User: A surface made largely of loops, with greasy side chains among charged ones, asks a binder to bury the former without leaving polar groups unpartnered. How does a nanobody manage this on a phage tail assembly protein from Bradyrhizobium?

Target: MADGENLNGTAAEPKPAAAPDDKIRITLDKQVVAHGEKISELVFREPTGADIEAAGVPATIDFSVDPPRIAFNQREMSAMMVQLAGVPPSTIKNLSSQDWINAAWRLSRFFVPRLTI

Starting nanobody: EVQLVESGGGLVQPGGSLTLSCAASGFTISTYIMAWYRQAPGKKRELVAGIFSNGSTIYMDSVKGRFTISRDNAKNSVYLQMNSLRAEDTAVYYCAAIYIPFDPDYDNKAYWGQGTLVTVSS

A model of the two together, with the target as the first chain:
Amino acid sequence: MADGENLNGTAAEPKPAAAPDDKIRITLDKQVVAHGEKISELVFREPTGADIEAAGVPATIDFSVDPPRIAFNQREMSAMMVQLAGVPPSTIKNLSSQDWINAAWRLSRFFVPRLTI
Amino acid sequence: EVQLVESGGGLVQPGGSLTLSCAASGFTISTYIMAWYRQAPGKKRELVAGIFSNGSTIYMDSVKGRFTISRDNAKNSVYLQMNSLRAEDTAVYYCAAIYIPFDPDYDNKAYWGQGTLVTVSS
């Protein structure tokens, strides 16, 4: 994973490599209820083709702005979060706006061609 | 110092071909999305072609089948082969290096070259 480090330059460097497991972990600023219990963390597995078939492709890159940005389909992204975290839809609907946006950003890497090292 | 330097622009007749080159210095392109944009007079700058670090490519509809983007990480360079050129392809072409961290705590970044003029005229 990880790291586009340029030993010869001053260009912006990529973020450090993720933890060893394949999951994306989001610590929540505000607890939500899943399966009758309060949780402070969402844990997302890597999506499969079945997840895309069920929820759609919830993120693309908008190249029309400078710098380019991630554009979301919000309904598809919420549906993807439900599937990947294994939580009820109400859990995702009750996320704070900041927690939803952070999760959407972190998941977006799965829906655009991956940067490789 | 980060630089992108385009070359290869010029005057060409309709149906002709040109190869644009973009040489990067001050950073390595291997982890960046590399792209060509163009801006015709009085128009907004628009994406022409992009190439991701894994080699996947995207193209605007009007250039598909005529233009090919490629990258050579060993030469720290990116290229745009333009075939079957049309008058509407006339524009200043810009090379861009795009970094997307996929994390809202870190900014996306784009570096731009100075541009190279392509004129398609009989």

Expert: It has to match both shape and chemistry. All structures and binding outcomes here are computed, not measured. Each design is compared with the parent sequence, meaning the best so far. Replacements are always in the binder, and numbering runs sequentially along each chain, without an antibody scheme.

User: If built, would a design with proline 104 to leucine, lysine 109 to isoleucine and alanine 110 to histidine beat the starting sequence?

Expert: Probably not; it is predicted to fall far short. In the binder's CDR3 loop, Pro104 rests against target Asn102 and Trp105, while Ala110 meets target Pro67, which Lys109 only grazes. The new design has no reliable bound structure, so no single replacement can be blamed.

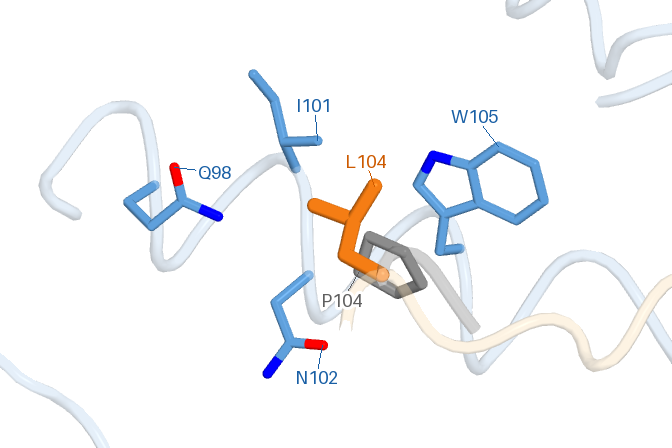
Proline 104 to leucine near target Asn102 and Trp105, with the old side chain gray, the new one orange and target residues blue. Only one of the repeated predictions is pictured each time, with dashes for its possible hydrogen bonds; the description keeps to bonds found in a majority of the models.

User: Should I expect serine 30 to tyrosine with asparagine 108 to methionine to boost binding?

Expert: No, expect a steep decline. Binder Ser30 has no stable contact, but Asn108 lies against target Pro67 and hydrogen-bonds to the backbone of Pro68. Methionine's side chain cannot donate that bond, though the modelled complex is too uncertain to show the cause.

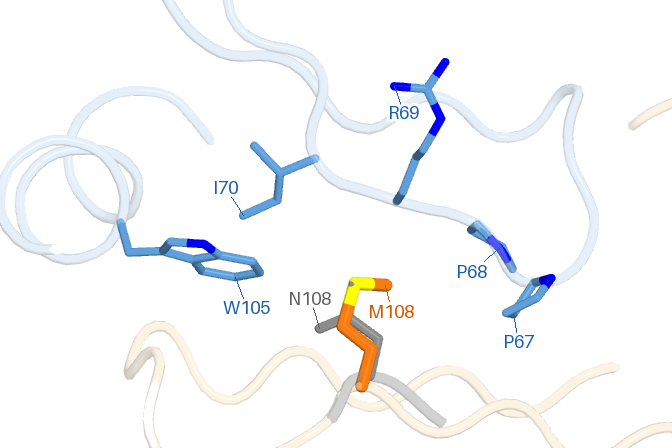
Asparagine 108 to methionine, beside target Pro67, Pro68 and Arg69.

User: Could isoleucine 58 to tyrosine, proline 104 to glutamine and alanine 110 to isoleucine cost the binder some grip?

Expert: Yes, the predicted grip loosens greatly. The original residues touch target Phe63, Trp105 and Pro67, respectively, and the altered binder cannot be placed with confidence. All three replacements are larger, so crowding is one possibility.

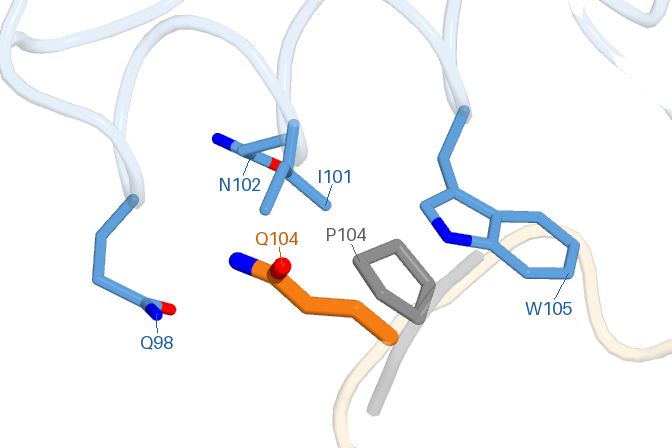
Proline 104 to glutamine, near target Asn102 and Trp105.

User: Does binding get worse or better with phenylalanine 52 to valine, serine 56 to phenylalanine and isoleucine 98 to leucine?

Expert: Much worse, the prediction says. Binder Phe52 covers target Ile61 and Pro113, Ser56 also meets Pro113, and Ile98 fits against target Phe63 and Pro68. No dependable arrangement emerges afterward. The replacements are all hydrophobic, which suggests that greasiness cannot substitute for shape.

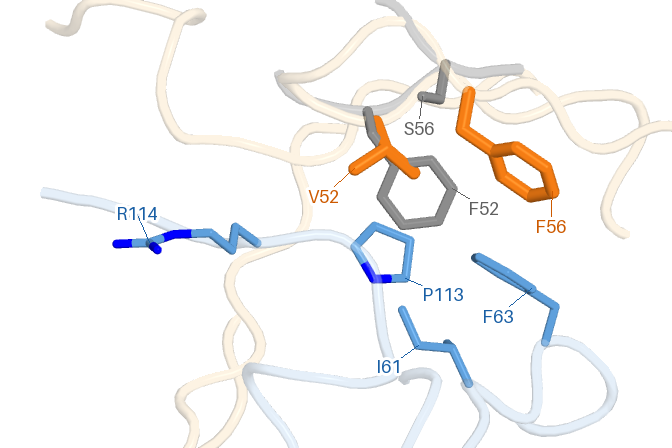
Phenylalanine 52 to valine and serine 56 to phenylalanine, with target Ile61, Phe63 and Pro113.

User: Say whether serine 53 to glycine hurts or helps.

Expert: It helps predicted binding, and this design becomes the parent sequence. In CDR2, Ser53 only brushes target Arg114 and Thr116. Gly53 lightly touches the target from Arg114 to Ile117, and binder Asn54 gains a backbone-to-backbone hydrogen bond with Arg114. Glycine's small size and flexibility may let the two main chains pair.

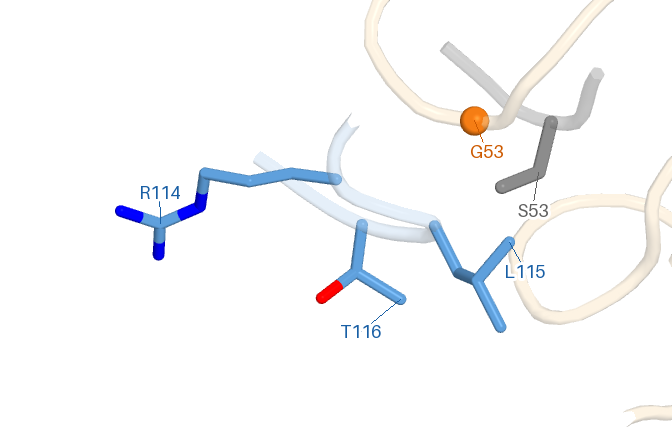
Serine 53 to glycine, beside target Arg114, Leu115 and Thr116.

User: After phenylalanine 27 to leucine, serine 30 to alanine and tyrosine 99 to proline, does binding go down?

Expert: Yes, computed binding drops sharply, with no trustworthy complex. Binder Phe27 and Ser30 hardly reach the target, whereas Tyr99 lies on target Ala12 and Pro14 and hydrogen-bonds to the backbone of Glu13 and Lys15. Proline removes the phenol and constrains the loop, making it a plausible but unproven cause.

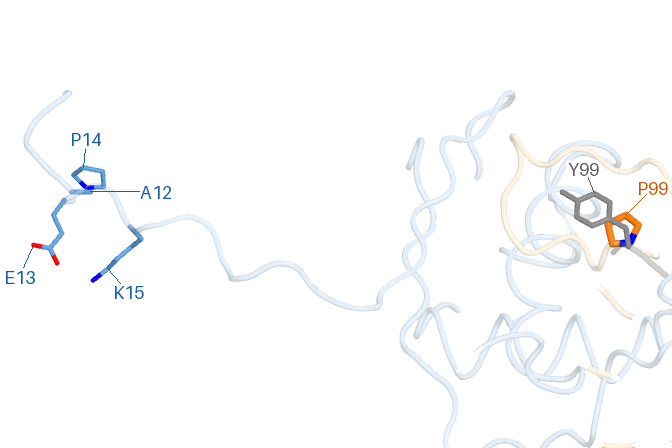
Tyrosine 99 to proline, with target Ala12 through Lys15.

User: Would a design with asparagine 54 to serine beat the parent sequence?

Expert: Probably not; they are predicted to be about even, so the parent sequence stays. Both residues touch target Arg114 and pair with it through the backbone. Serine adds another hydrogen bond to that backbone without evident benefit.

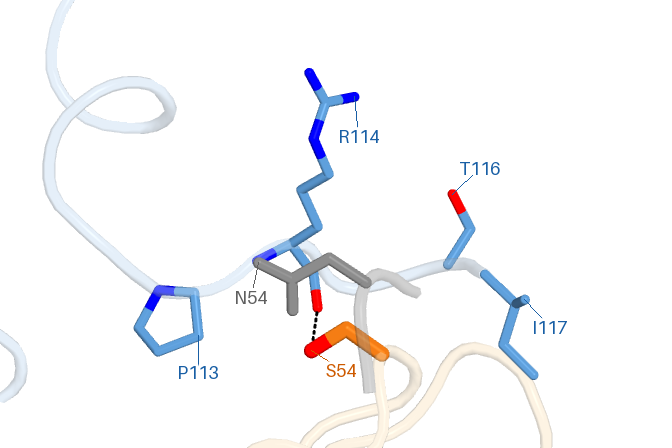
Asparagine 54 to serine, near target Pro113 and Arg114.

User: Should I expect asparagine 108 to tyrosine to strengthen binding?

Expert: No, expect a decline. Tyrosine spreads across target Pro67, Pro68 and Arg69 but gives up the hydrogen bond to Pro68. Elsewhere, binder Phe52 loses target Leu115, and binder Ser56 loses target Pro113. The large ring may disturb how the rest of the binder sits.

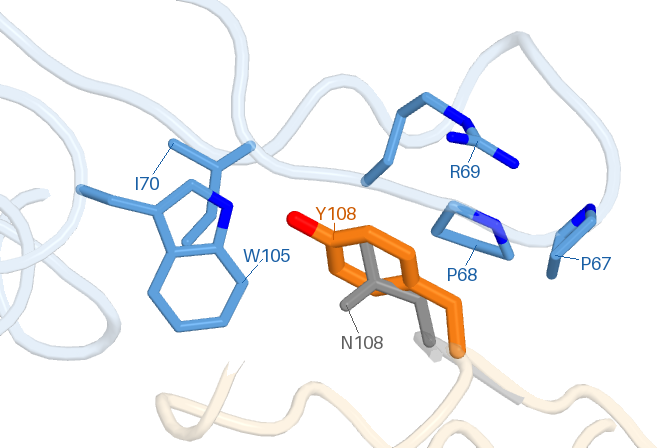
Asparagine 108 to tyrosine, beside target Pro67, Pro68 and Arg69.

User: Could asparagine 54 to serine together with proline 101 to serine loosen the grip?

Expert: No, the modelled grip tightens, and both replacements enter the parent sequence. Binder Ser54 still holds target Arg114, with a hydrogen bond to its backbone. Position 101 trades target Lys15 for faint contact with Ile70 and Trp105, while binder Ile100 gains target Pro68. Since Ser54 alone is neutral, removing the proline probably matters, perhaps by letting CDR3 settle.

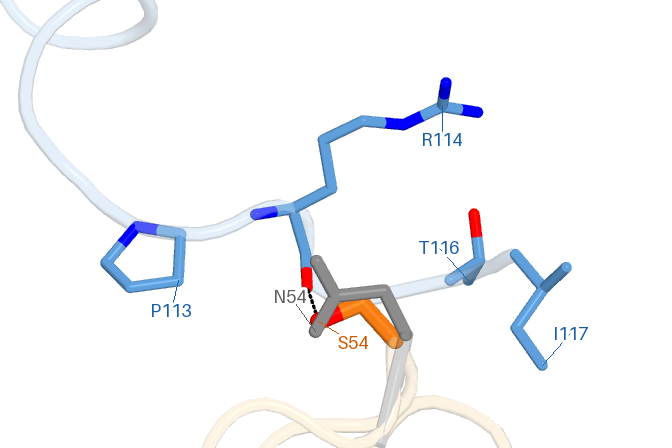
Asparagine 54 to serine, with target Pro113, Arg114, Thr116 and Ile117.

User: Can you tell me whether binding gets worse or better with threonine 31 to tryptophan and glycine 53 to threonine?

Expert: Worse, by prediction. Either residue at binder position 31 merely skims target Leu115 and Thr116. Gly53 now pairs with the backbone of target Leu115; threonine touches that leucine and bonds to its backbone and that of Arg114, but binder Ser54 loses its hold on Arg114. A side chain at 53 may displace its neighbor.

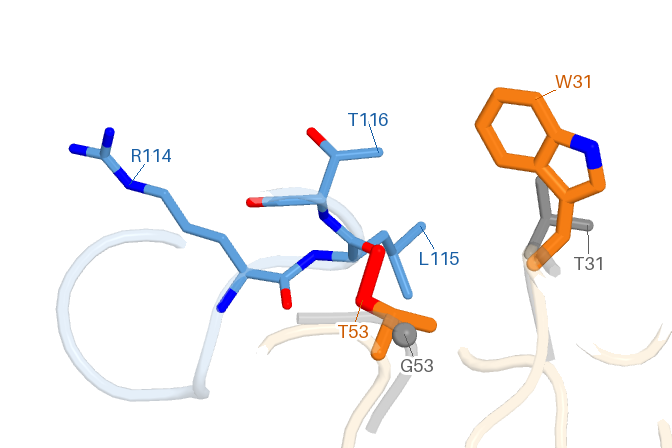
Glycine 53 to threonine and threonine 31 to tryptophan, near target Arg114 through Thr116.

User: Does serine 101 to asparagine hurt or help?

Expert: Neither; computed binding is about the same, and Ser101 stays. Both small polar residues make only glancing contact with target Ile70 and Trp105.

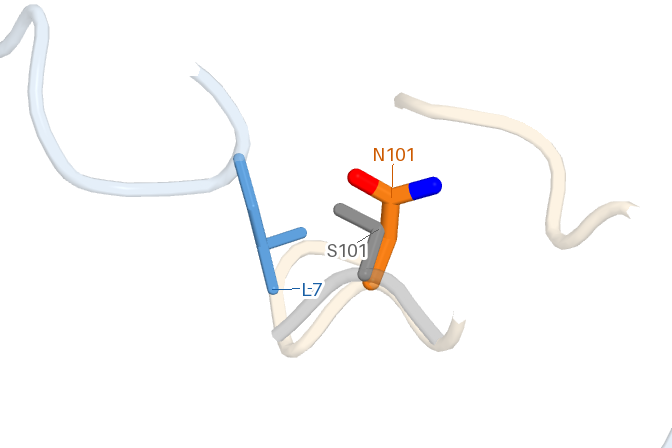
Serine 101 to asparagine near target Leu7, with the old binder overlaid on the new pose.

User: Does binding fall after phenylalanine 102 to valine, asparagine 108 to isoleucine and alanine 110 to valine?

Expert: Yes, it is predicted to fall a long way, leaving no convincing bound arrangement. Binder Phe102 nestles among the target's Ile70, Ser108, Arg109, Val112 and Leu115, a space valine probably cannot fill. Isoleucine also lacks the amide that bonds to target Pro68, and valine at 110 adds bulk by target Pro67. Their effects cannot be separated.

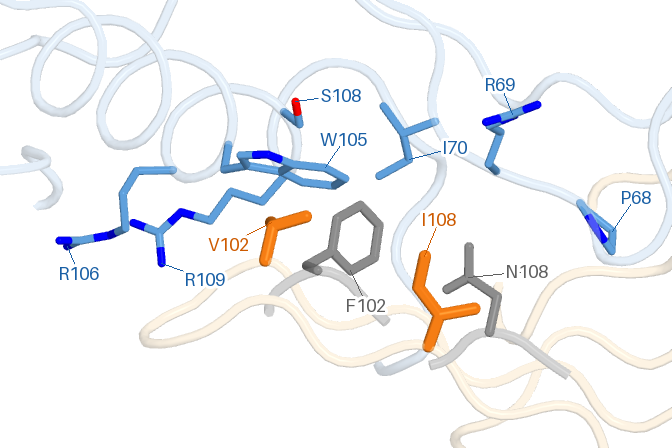
Phenylalanine 102 to valine and asparagine 108 to isoleucine, with target Pro68, Ile70, Trp105 and Arg109.

User: Would isoleucine 33 to leucine, glycine 53 to lysine and serine 56 to leucine outdo the parent sequence?

Expert: Probably not; the design is expected to fall short. The binder shifts, with position 33 keeping target Phe63 but losing Leu115, and position 56 staying on target Pro113. Lys53 bonds to the target backbone at Thr116 instead of Leu115, and binder Ser54 again releases target Arg114. This fits a preference for glycine at 53 without isolating it.

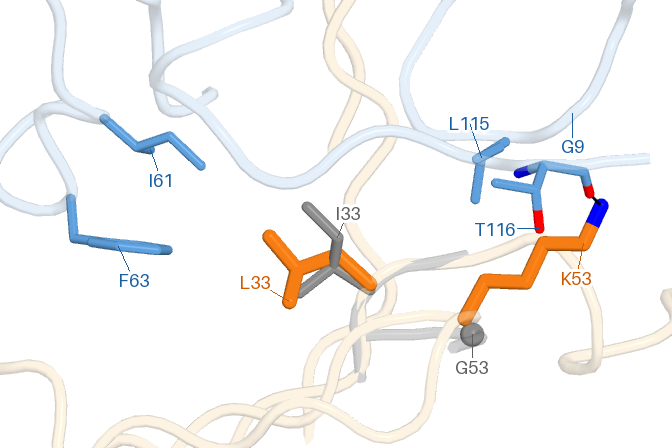
Glycine 53 to lysine and isoleucine 33 to leucine near target Phe63, Leu115 and Thr116, with the old binder overlaid on the new pose.

User: Should I expect a boost from aspartate 103 to serine, asparagine 108 to serine and lysine 109 to arginine?

Expert: Yes, a boost is predicted, and all three join the parent sequence. Binder Ser103 brushes target Glu13 and Trp105, where aspartate has no lasting contact. Binder Ser108 loses the bond to target Pro68 but touches Pro67 and Arg69, and binder Arg109 meets target Asn6, whereas lysine grazes Pro67.

In CDR1, Phe27 gains target Leu7, and Tyr32 hydrogen-bonds to the target backbone at Asn6 and Leu7. Removing a negative charge near Glu13 may help the target's N-terminal segment approach, but the credit belongs to the set.

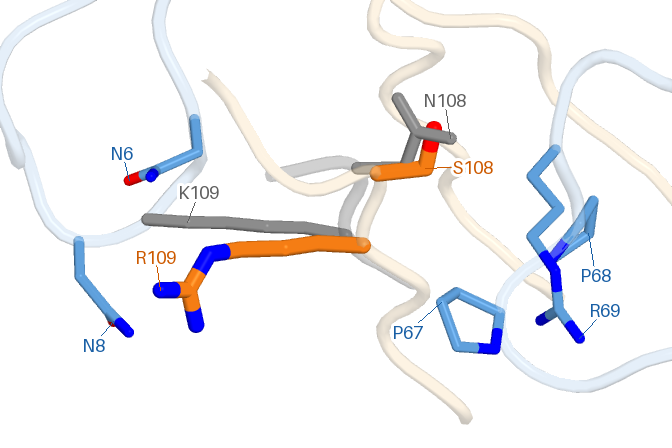
Asparagine 108 to serine and lysine 109 to arginine near target Asn6, Pro67 and Arg69, with the old binder overlaid on the new pose.

User: Could isoleucine 58 to glycine and serine 101 to alanine cost some grip?

Expert: Yes, the computed grip loosens severely. Glycine abandons the contact with target Phe63, and alanine lacks the hydroxyl with which Ser101 now bonds to target Glu13. The binder shifts, and those CDR1 contacts with target Asn6 and Leu7 disappear. Either replacement could be responsible.

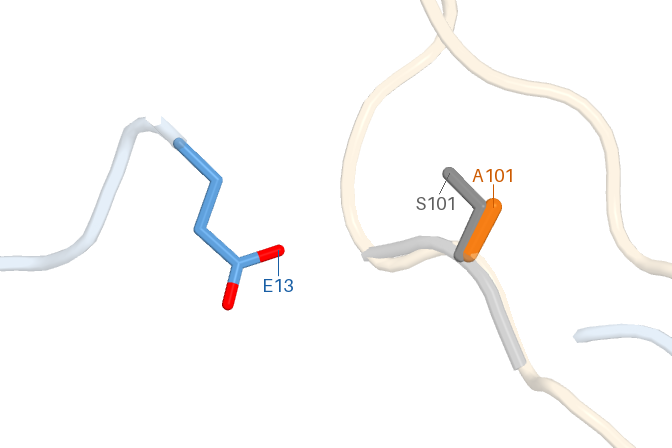
Serine 101 to alanine, beside target Glu13.

User: Is binding worse or better with serine 101 to phenylalanine, arginine 109 to lysine and tyrosine 111 to valine?

Expert: Far worse, as modelled. Phe101 loses the bond to target Glu13, Lys109 leaves target Asn6, and Val111 keeps neither tyrosine's contact with target Leu7 nor its hydrogen bond to Asn8. The binder shifts and its Ser108 gains a bond to target Pro68, apparently too little to offset these losses and those of CDR1 at the target's N-terminal segment.

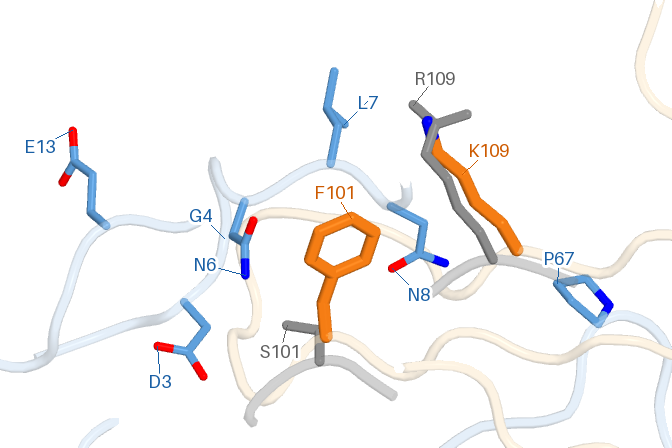
Serine 101 to phenylalanine and arginine 109 to lysine, with target Asn6, Leu7, Glu13 and Pro67.

User: Say whether phenylalanine 27 to tyrosine, isoleucine 58 to methionine and serine 103 to glycine hurt or help.

Expert: They hurt predicted binding badly. Met58 still meets target Phe63 and Gly103 still skims target Trp105, but Tyr27 loses target Leu7. The binder moves, and its Tyr32 releases target Asn6 and Leu7. Binder Tyr106 gains target Trp105 and binder Ser108 bonds to target Pro68, yet losing the N-terminal contacts again seems to weigh more.

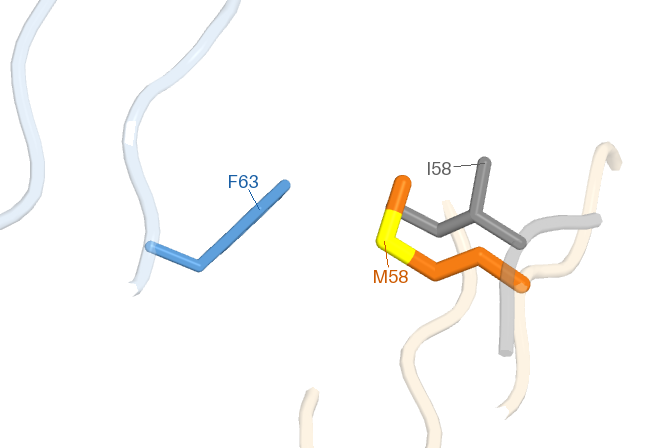
Isoleucine 58 to methionine, beside target Phe63.

User: Which design is best overall, and what does this target want?

Expert: The best carries serine 53 to glycine, asparagine 54 to serine, proline 101 to serine, aspartate 103 to serine, asparagine 108 to serine and lysine 109 to arginine. It is predicted to bind far better than the start, with a confidently modelled interface.

Its sequence: EVQLVESGGGLVQPGGSLTLSCAASGFTISTYIMAWYRQAPGKKRELVAGIFGSGSTIYMDSVKGRFTISRDNAKNSVYLQMNSLRAEDTAVYYCAAIYISFSPDYDSRAYWGQGTLVTVSS

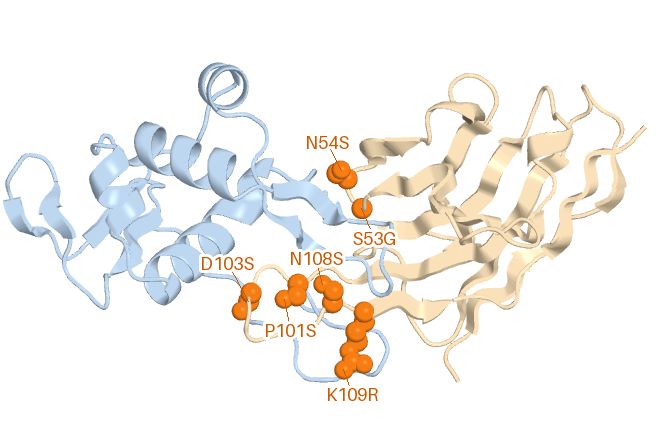
The whole final complex, with the target pale blue, the binder pale orange and side chains that differ from the start as orange spheres.

The predictions favor a closely fitted hydrophobic center. Binder Ile33, Leu47, Ile58 and Ile98 surround target Phe63, while binder Phe52, Ile100 and Phe102 together cover target Ile61, Ile70 and Leu115. The framework adds polar partners: Tyr37 for the backbone of target Phe63, and Arg45 and Trp112 for target Asp66.

Around that center, they favor glycine at binder position 53, so that 54 can pair with target Arg114, and small polar residues at binder positions 101, 103 and 108. Binder Phe27, Tyr32, Tyr99, Ser101, Arg109 and Tyr111 hold the target's N-terminal segment through packing and hydrogen bonds.

They disfavor side chains at binder position 53 and bulk at 108. On the evidence of combined replacements only, they also disfavor enlarging binder Ala110, replacing Pro104, trimming Phe52, Ile58 or Phe102, and giving up the contacts with target Asn6, Leu7 and Glu13.